Engineer: The target is a ComGF family competence protein from Psychrobacillus, possibly a single domain of it: MVLIMWSLYTTEKKVTDPQEVEWGLFIQYVEAYLNNVDSIMVQKSQPGIRFIKEGEEFDVEYASNVIRKQKNRLGNEPLLLNVQALKVSMEGQNITFFVTFFNGQQKEHTMYVTYSK

The starting binder is a nanobody, numbered sequentially along its chain: QVQLVETGGGLVQTGGSLRLSCKASGRTSDLGTMGWFRQAPGKERDFVAKILGNDGSTTYADSVKGRFTISRDNASNMVYLLMNNLKPEDTAVYYCAASEFAIGGGRRPSYYQYWGQGTQVTVSS

Predicted structure:
């Protein structure tokens, strides 16, 4: 009984971990924007990417303990909270995000950019 | 800030060859794309070729495929356009262009931030 209840408790906690959910949603969101991109760069002055898609300029970048999105350098849409640090690299069409959270946890994900015709 | 200077233009007969060179100076480590455009009198600048800094991939206008080759020497910050089997319709001012972005999609001049002064290529019959 106790071992079964402990196992169920551990499984439920893992599935409902807010940070794992936020990470998954963040990755899904950014990957959806990286299709049919006209041009892309890794930002130089702060950690992030800048890309042009359908005539619009987007930034996904570190600012004030979050990763945020801007459109045409306007707005402040938070995509990921409690971020201590972001590193971004690009190799070929692969963009890699390395994220450190304030709790010390580190996450890494590589996304593929597809270009517009 | 990046400066681009083209060389290698001139007069050549139909079927001949030329190699254009473009030297980039300044903050060249920031360049994601370099390319060539050309402009005939009374016409808009047309895309010729581009090369991406991130993976060296190349793209050509249909009118020059198989005849022109773009290449880059990262050590010298040079980009070259080798033009073979030249035709009178290739006569134009050729411009070197660059952008901080990796321009994977699109061929319009508006994607490029930096431009050279141009070099004249004239192909006689």

Analyst: All structures and outcomes here are predictions from a structural model, plausible but never measured.

Engineer: What do G104->P and G105->M do in the binder's CDR3?

Analyst: They are predicted to impair binding severely. Both glycines make backbone hydrogen bonds with target D38, and the mutant has no reliable docked position. Proline lacks an amide hydrogen and restricts the backbone, which may disrupt that pairing, though methionine could also contribute.

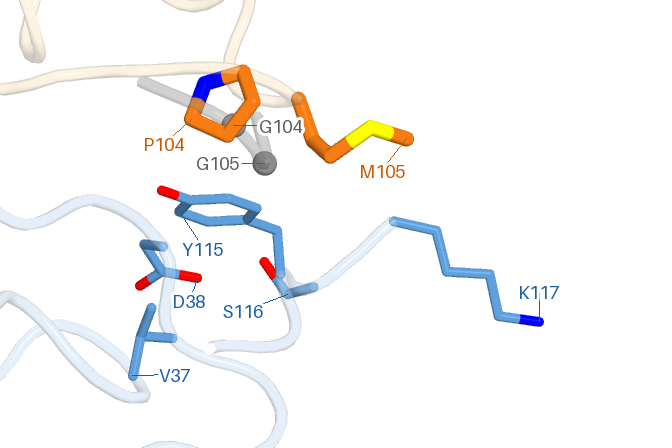
G104->P and G105->M near target D38 and S116, with old side chains gray, new ones orange and target residues blue. The close-ups each come from a single predicted structure, whose polar contacts are dashed; the description keeps to bonds found in a majority of the models.

Engineer: What about F101->G with G106->P, in the same loop?

Analyst: This mutant is predicted to bind far more weakly, and its placement is uncertain. Binder F101 lies against target S39, I40, M41, R50 and I52, while G106 only grazes target S116. Losing the ring plausibly removes an anchor, but proline may also distort the loop.

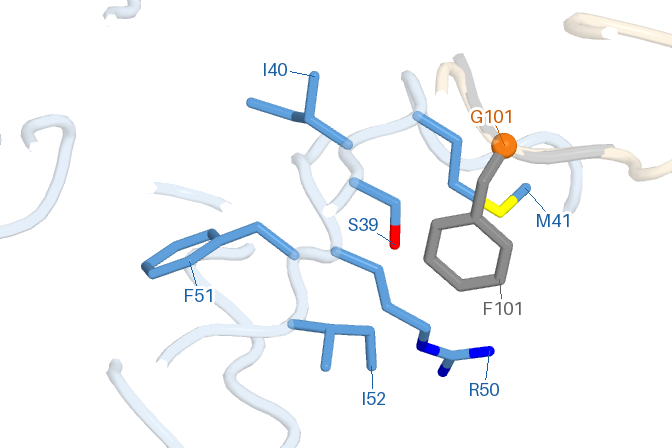
F101->G overlaid on the earlier design's pose, with target S39, I40, M41, R50 and I52.

Engineer: And L52->R in CDR2 with A102->H in CDR3?

Analyst: The pair is predicted to improve binding and becomes the baseline. Binder L52 has no lasting target contact, whereas arginine reaches target Y115. Histidine keeps alanine's backbone hydrogen bond with target I40 and adds packing against I40, M90 and Y115. The longer side chains seem to cover surface that was unused, though their shares cannot be separated.

Elsewhere, binder N54 gains a hydrogen bond to target Y115, and binder G105 switches its backbone bond from target D38 to S116. Binder I103 and Y111 lose their packing on target S39 and D38, respectively.

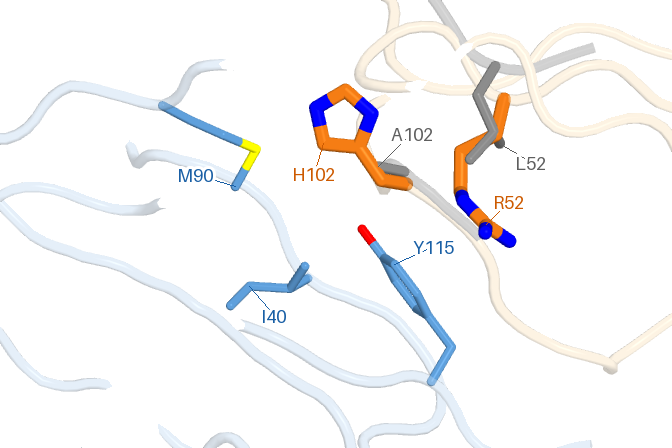
L52->R and A102->H beside target I40, M90 and Y115.

Engineer: How does F101->Y with G104->D compare with that baseline?

Analyst: Predicted binding is much weaker, with no dependable arrangement of the complex. Tyrosine adds a hydroxyl to the ring resting on target M41 and I52, and aspartate brings negative charge near target D38. Either could be costly.

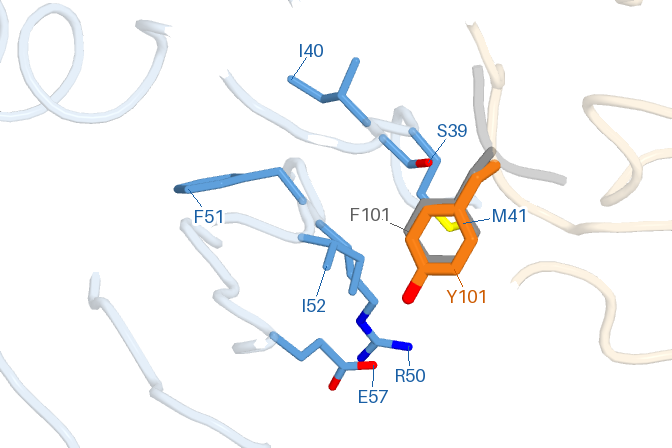
F101->Y with target S39, M41, R50 and I52.

Engineer: What does N54->D do alone, in CDR2?

Analyst: It is predicted to impair binding sharply. Aspartate still touches target G92 and bonds to Y115, but loses asparagine's packing on M90 and its hydrogen bond to the G92 backbone. Binder I103 regains target S39, which does not compensate. Asparagine's amide can donate a hydrogen bond and a carboxylate cannot, which probably matters here.

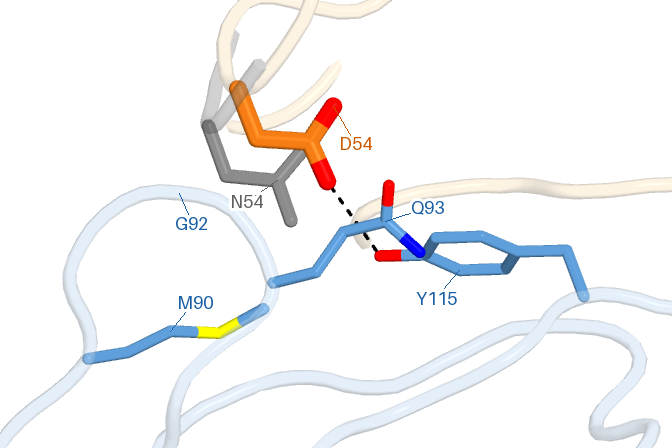
N54->D near target M90, G92 and Y115.

Engineer: Suppose F101->G is paired with H102->L?

Analyst: A large loss of binding is predicted, and the model cannot place the mutant with confidence. The substitutions remove the ring on target M41 and I52 and replace the one on M90 and Y115, so two neighbouring patches may suffer at once.

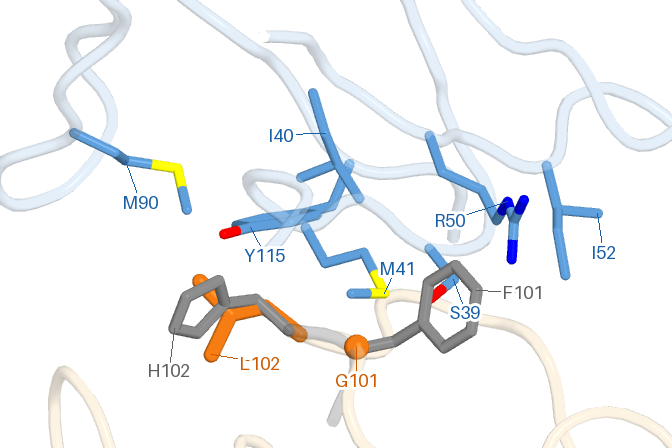
F101->G and H102->L with target I40, M41, I52, M90 and Y115.

Engineer: What happens with G106->K in CDR3?

Analyst: The mutant is predicted to bind more tightly, so it is the new baseline. Glycine here has no persistent contact, while lysine lies against target D38, and binder I103 returns to target S39. A positive side chain should suit the nearby aspartate, although no salt bridge appears.

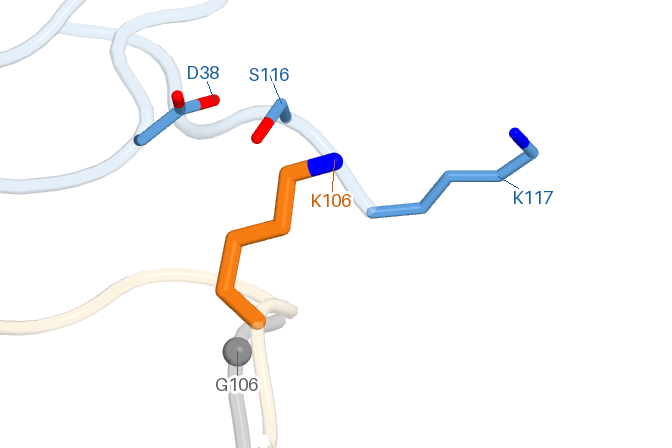
G106->K near target D38, S116 and K117.

Engineer: And D55->K in CDR2 together with G104->Y?

Analyst: Together they are predicted to impair binding greatly. Binder D55 only brushes target G92 and Q93, and lysine keeps no regular contact. Tyrosine preserves the backbone bond with target D38 and adds packing on I40 and Y115. However, binder R52 leaves target Y115, and binder N54 loses its packing and hydrogen bond with target G92. The new ring may crowd out CDR2, or the charge reversal may shift it.

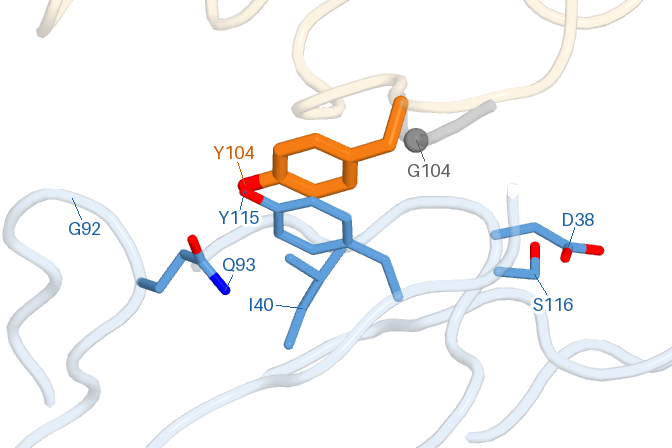
G104->Y with target D38, I40, G92 and Y115.

Engineer: How does F101->L fare with G104->D?

Analyst: It is predicted to bind much more weakly, with no trustworthy binding position. Leucine is hydrophobic but lacks the broad face that spans target S39, M41 and I52. Aspartate again sits near target D38, so the loss cannot be pinned on leucine.

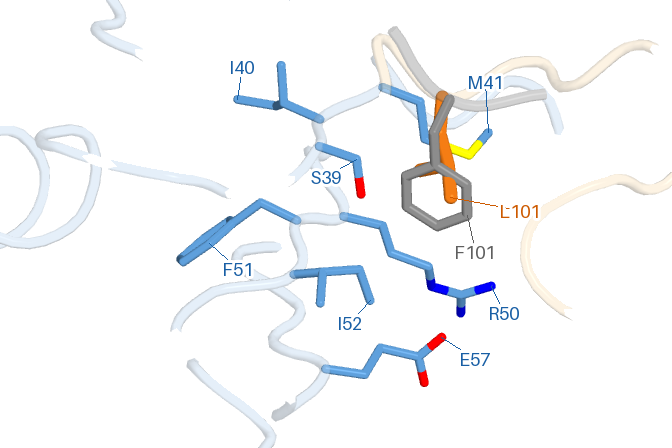
F101->L with target S39, M41, R50 and I52.

Engineer: What about Y111->N, further along CDR3?

Analyst: Predicted binding is essentially unchanged, and the baseline stays. By now binder Y111 touches target D38 again and hydrogen-bonds to it. Asparagine loses both interactions, and binder I103 slips off target S39. These contacts appear dispensable.

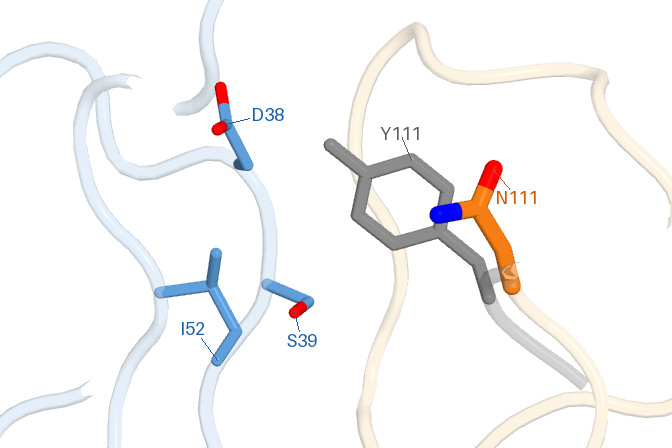
Y111->N near target D38, S39 and I52.

Engineer: And F101->Y with K106->W?

Analyst: This combination is predicted to impair binding heavily. Tyrosine touches the same target residues as phenylalanine, and tryptophan still rests on target D38, so the contacts do not explain the drop. Burying a hydroxyl or losing the positive charge could be responsible.

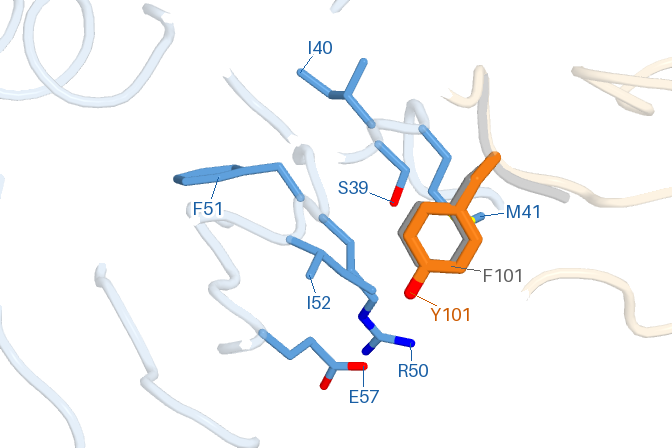
F101->Y with target I40, M41, R50 and I52.

Engineer: What does F101->W with K106->R do?

Analyst: The mutant is predicted to bind more weakly. Tryptophan keeps phenylalanine's contacts and adds target F51, arginine forms a salt bridge with target D38, and binder D55 settles against target Q93. Yet binder E100 leaves target M41 and binder I103 leaves target S39. The bulkier side chains may gain their contacts by displacing neighbours.

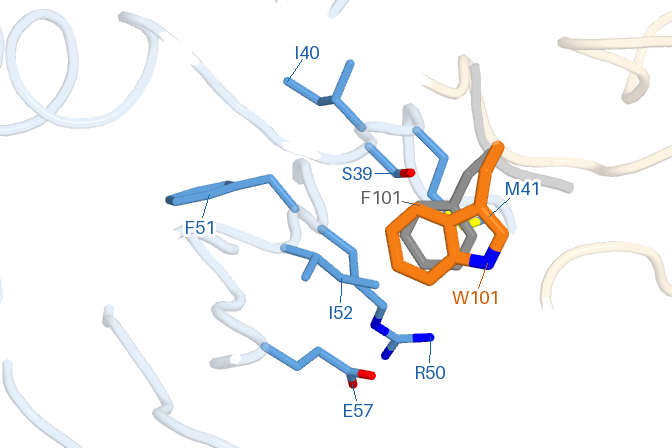
F101->W with target M41, R50, F51 and I52.

Engineer: How about E100->D and G105->N, both in CDR3?

Analyst: They are predicted to improve binding, and the baseline takes both. The shorter acid still rests on target M41. Asparagine hydrogen-bonds to the backbone of target S116, replacing glycine's backbone-to-backbone bond, and binder F101 now reaches target F51. The loop may sit more snugly, though neither substitution can be credited alone.

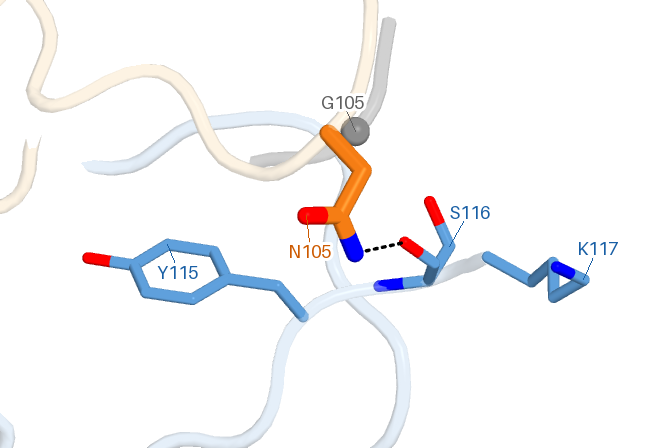
G105->N beside target Y115, S116 and K117.

Engineer: What follows from G104->Y with K106->Y?

Analyst: Much weaker binding is predicted, and the docking becomes uncertain. Both original residues meet target D38, glycine through its backbone and lysine by packing. Two large rings may not fit there, and the positive charge is gone too.

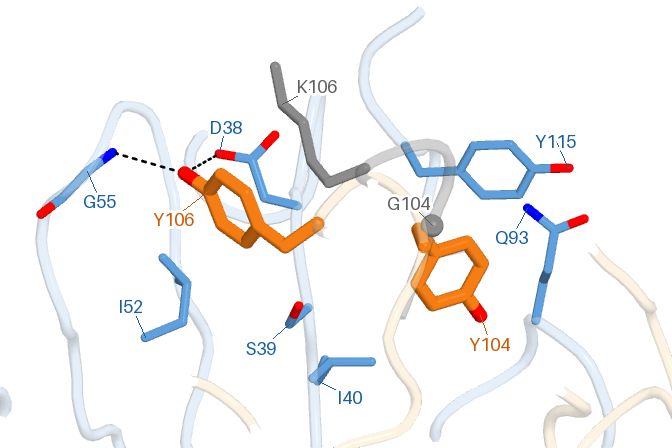
G104->Y and K106->Y near target D38, I40 and Y115.

Engineer: And K106->Q by itself?

Analyst: That is predicted to impair binding drastically, leaving no convincing bound position. Glutamine is fairly long but neutral, suggesting that lysine's charge helps beside target D38. Charge cannot be the whole explanation, since earlier designs dock with glycine here.

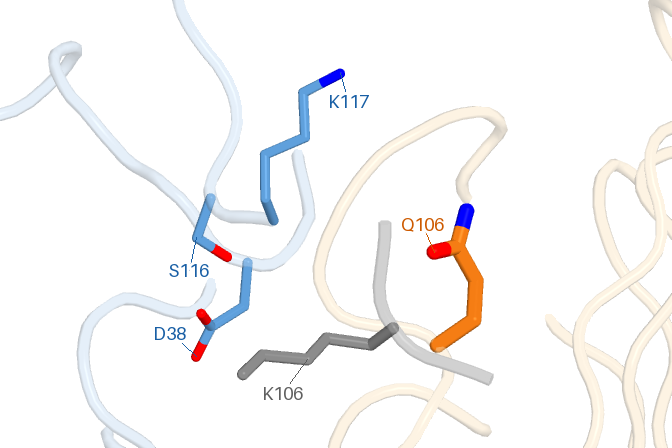
K106->Q near target D38, S116 and K117.

Engineer: Which design comes out best overall?

Analyst: The one carrying L52->R, E100->D, A102->H, G105->N and G106->K is predicted to bind far more tightly than the start, with a confidently modelled interface: QVQLVETGGGLVQTGGSLRLSCKASGRTSDLGTMGWFRQAPGKERDFVAKIRGNDGSTTYADSVKGRFTISRDNASNMVYLLMNNLKPEDTAVYYCAASDFHIGNKRRPSYYQYWGQGTQVTVSS

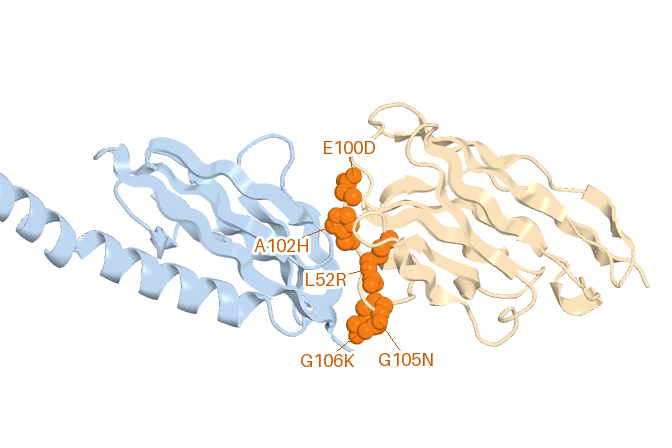
The final complex, with the target pale blue, the binder pale orange and side chains that differ from the start as orange spheres.

Engineer: What does this target want from a binder?

Analyst: The predictions favor a CDR3 that bonds to the target's strand backbones, with binder H102 pairing with target I40, G104 with D38, and N105 reaching S116. They favor phenylalanine at binder 101, spread over target S39 to M41 and R50 to I52, and glycine at 104. Every mutant changing either is predicted to bind more weakly, though each also carries a second substitution.

Around target M90, G92 and Y115, they favor the binder's R52 and H102 as a pair, plus the neutral amide of N54. Lysine suits binder 106 beside target D38, and aspartate at 100 works in company with N105, while the ring at 111 seems optional.

The clearest things to avoid are aspartate at binder 54 and glutamine at 106, each costly alone. Proline, bulk or negative charge at 104 also looks risky, and extra contacts may not pay if they displace existing ones.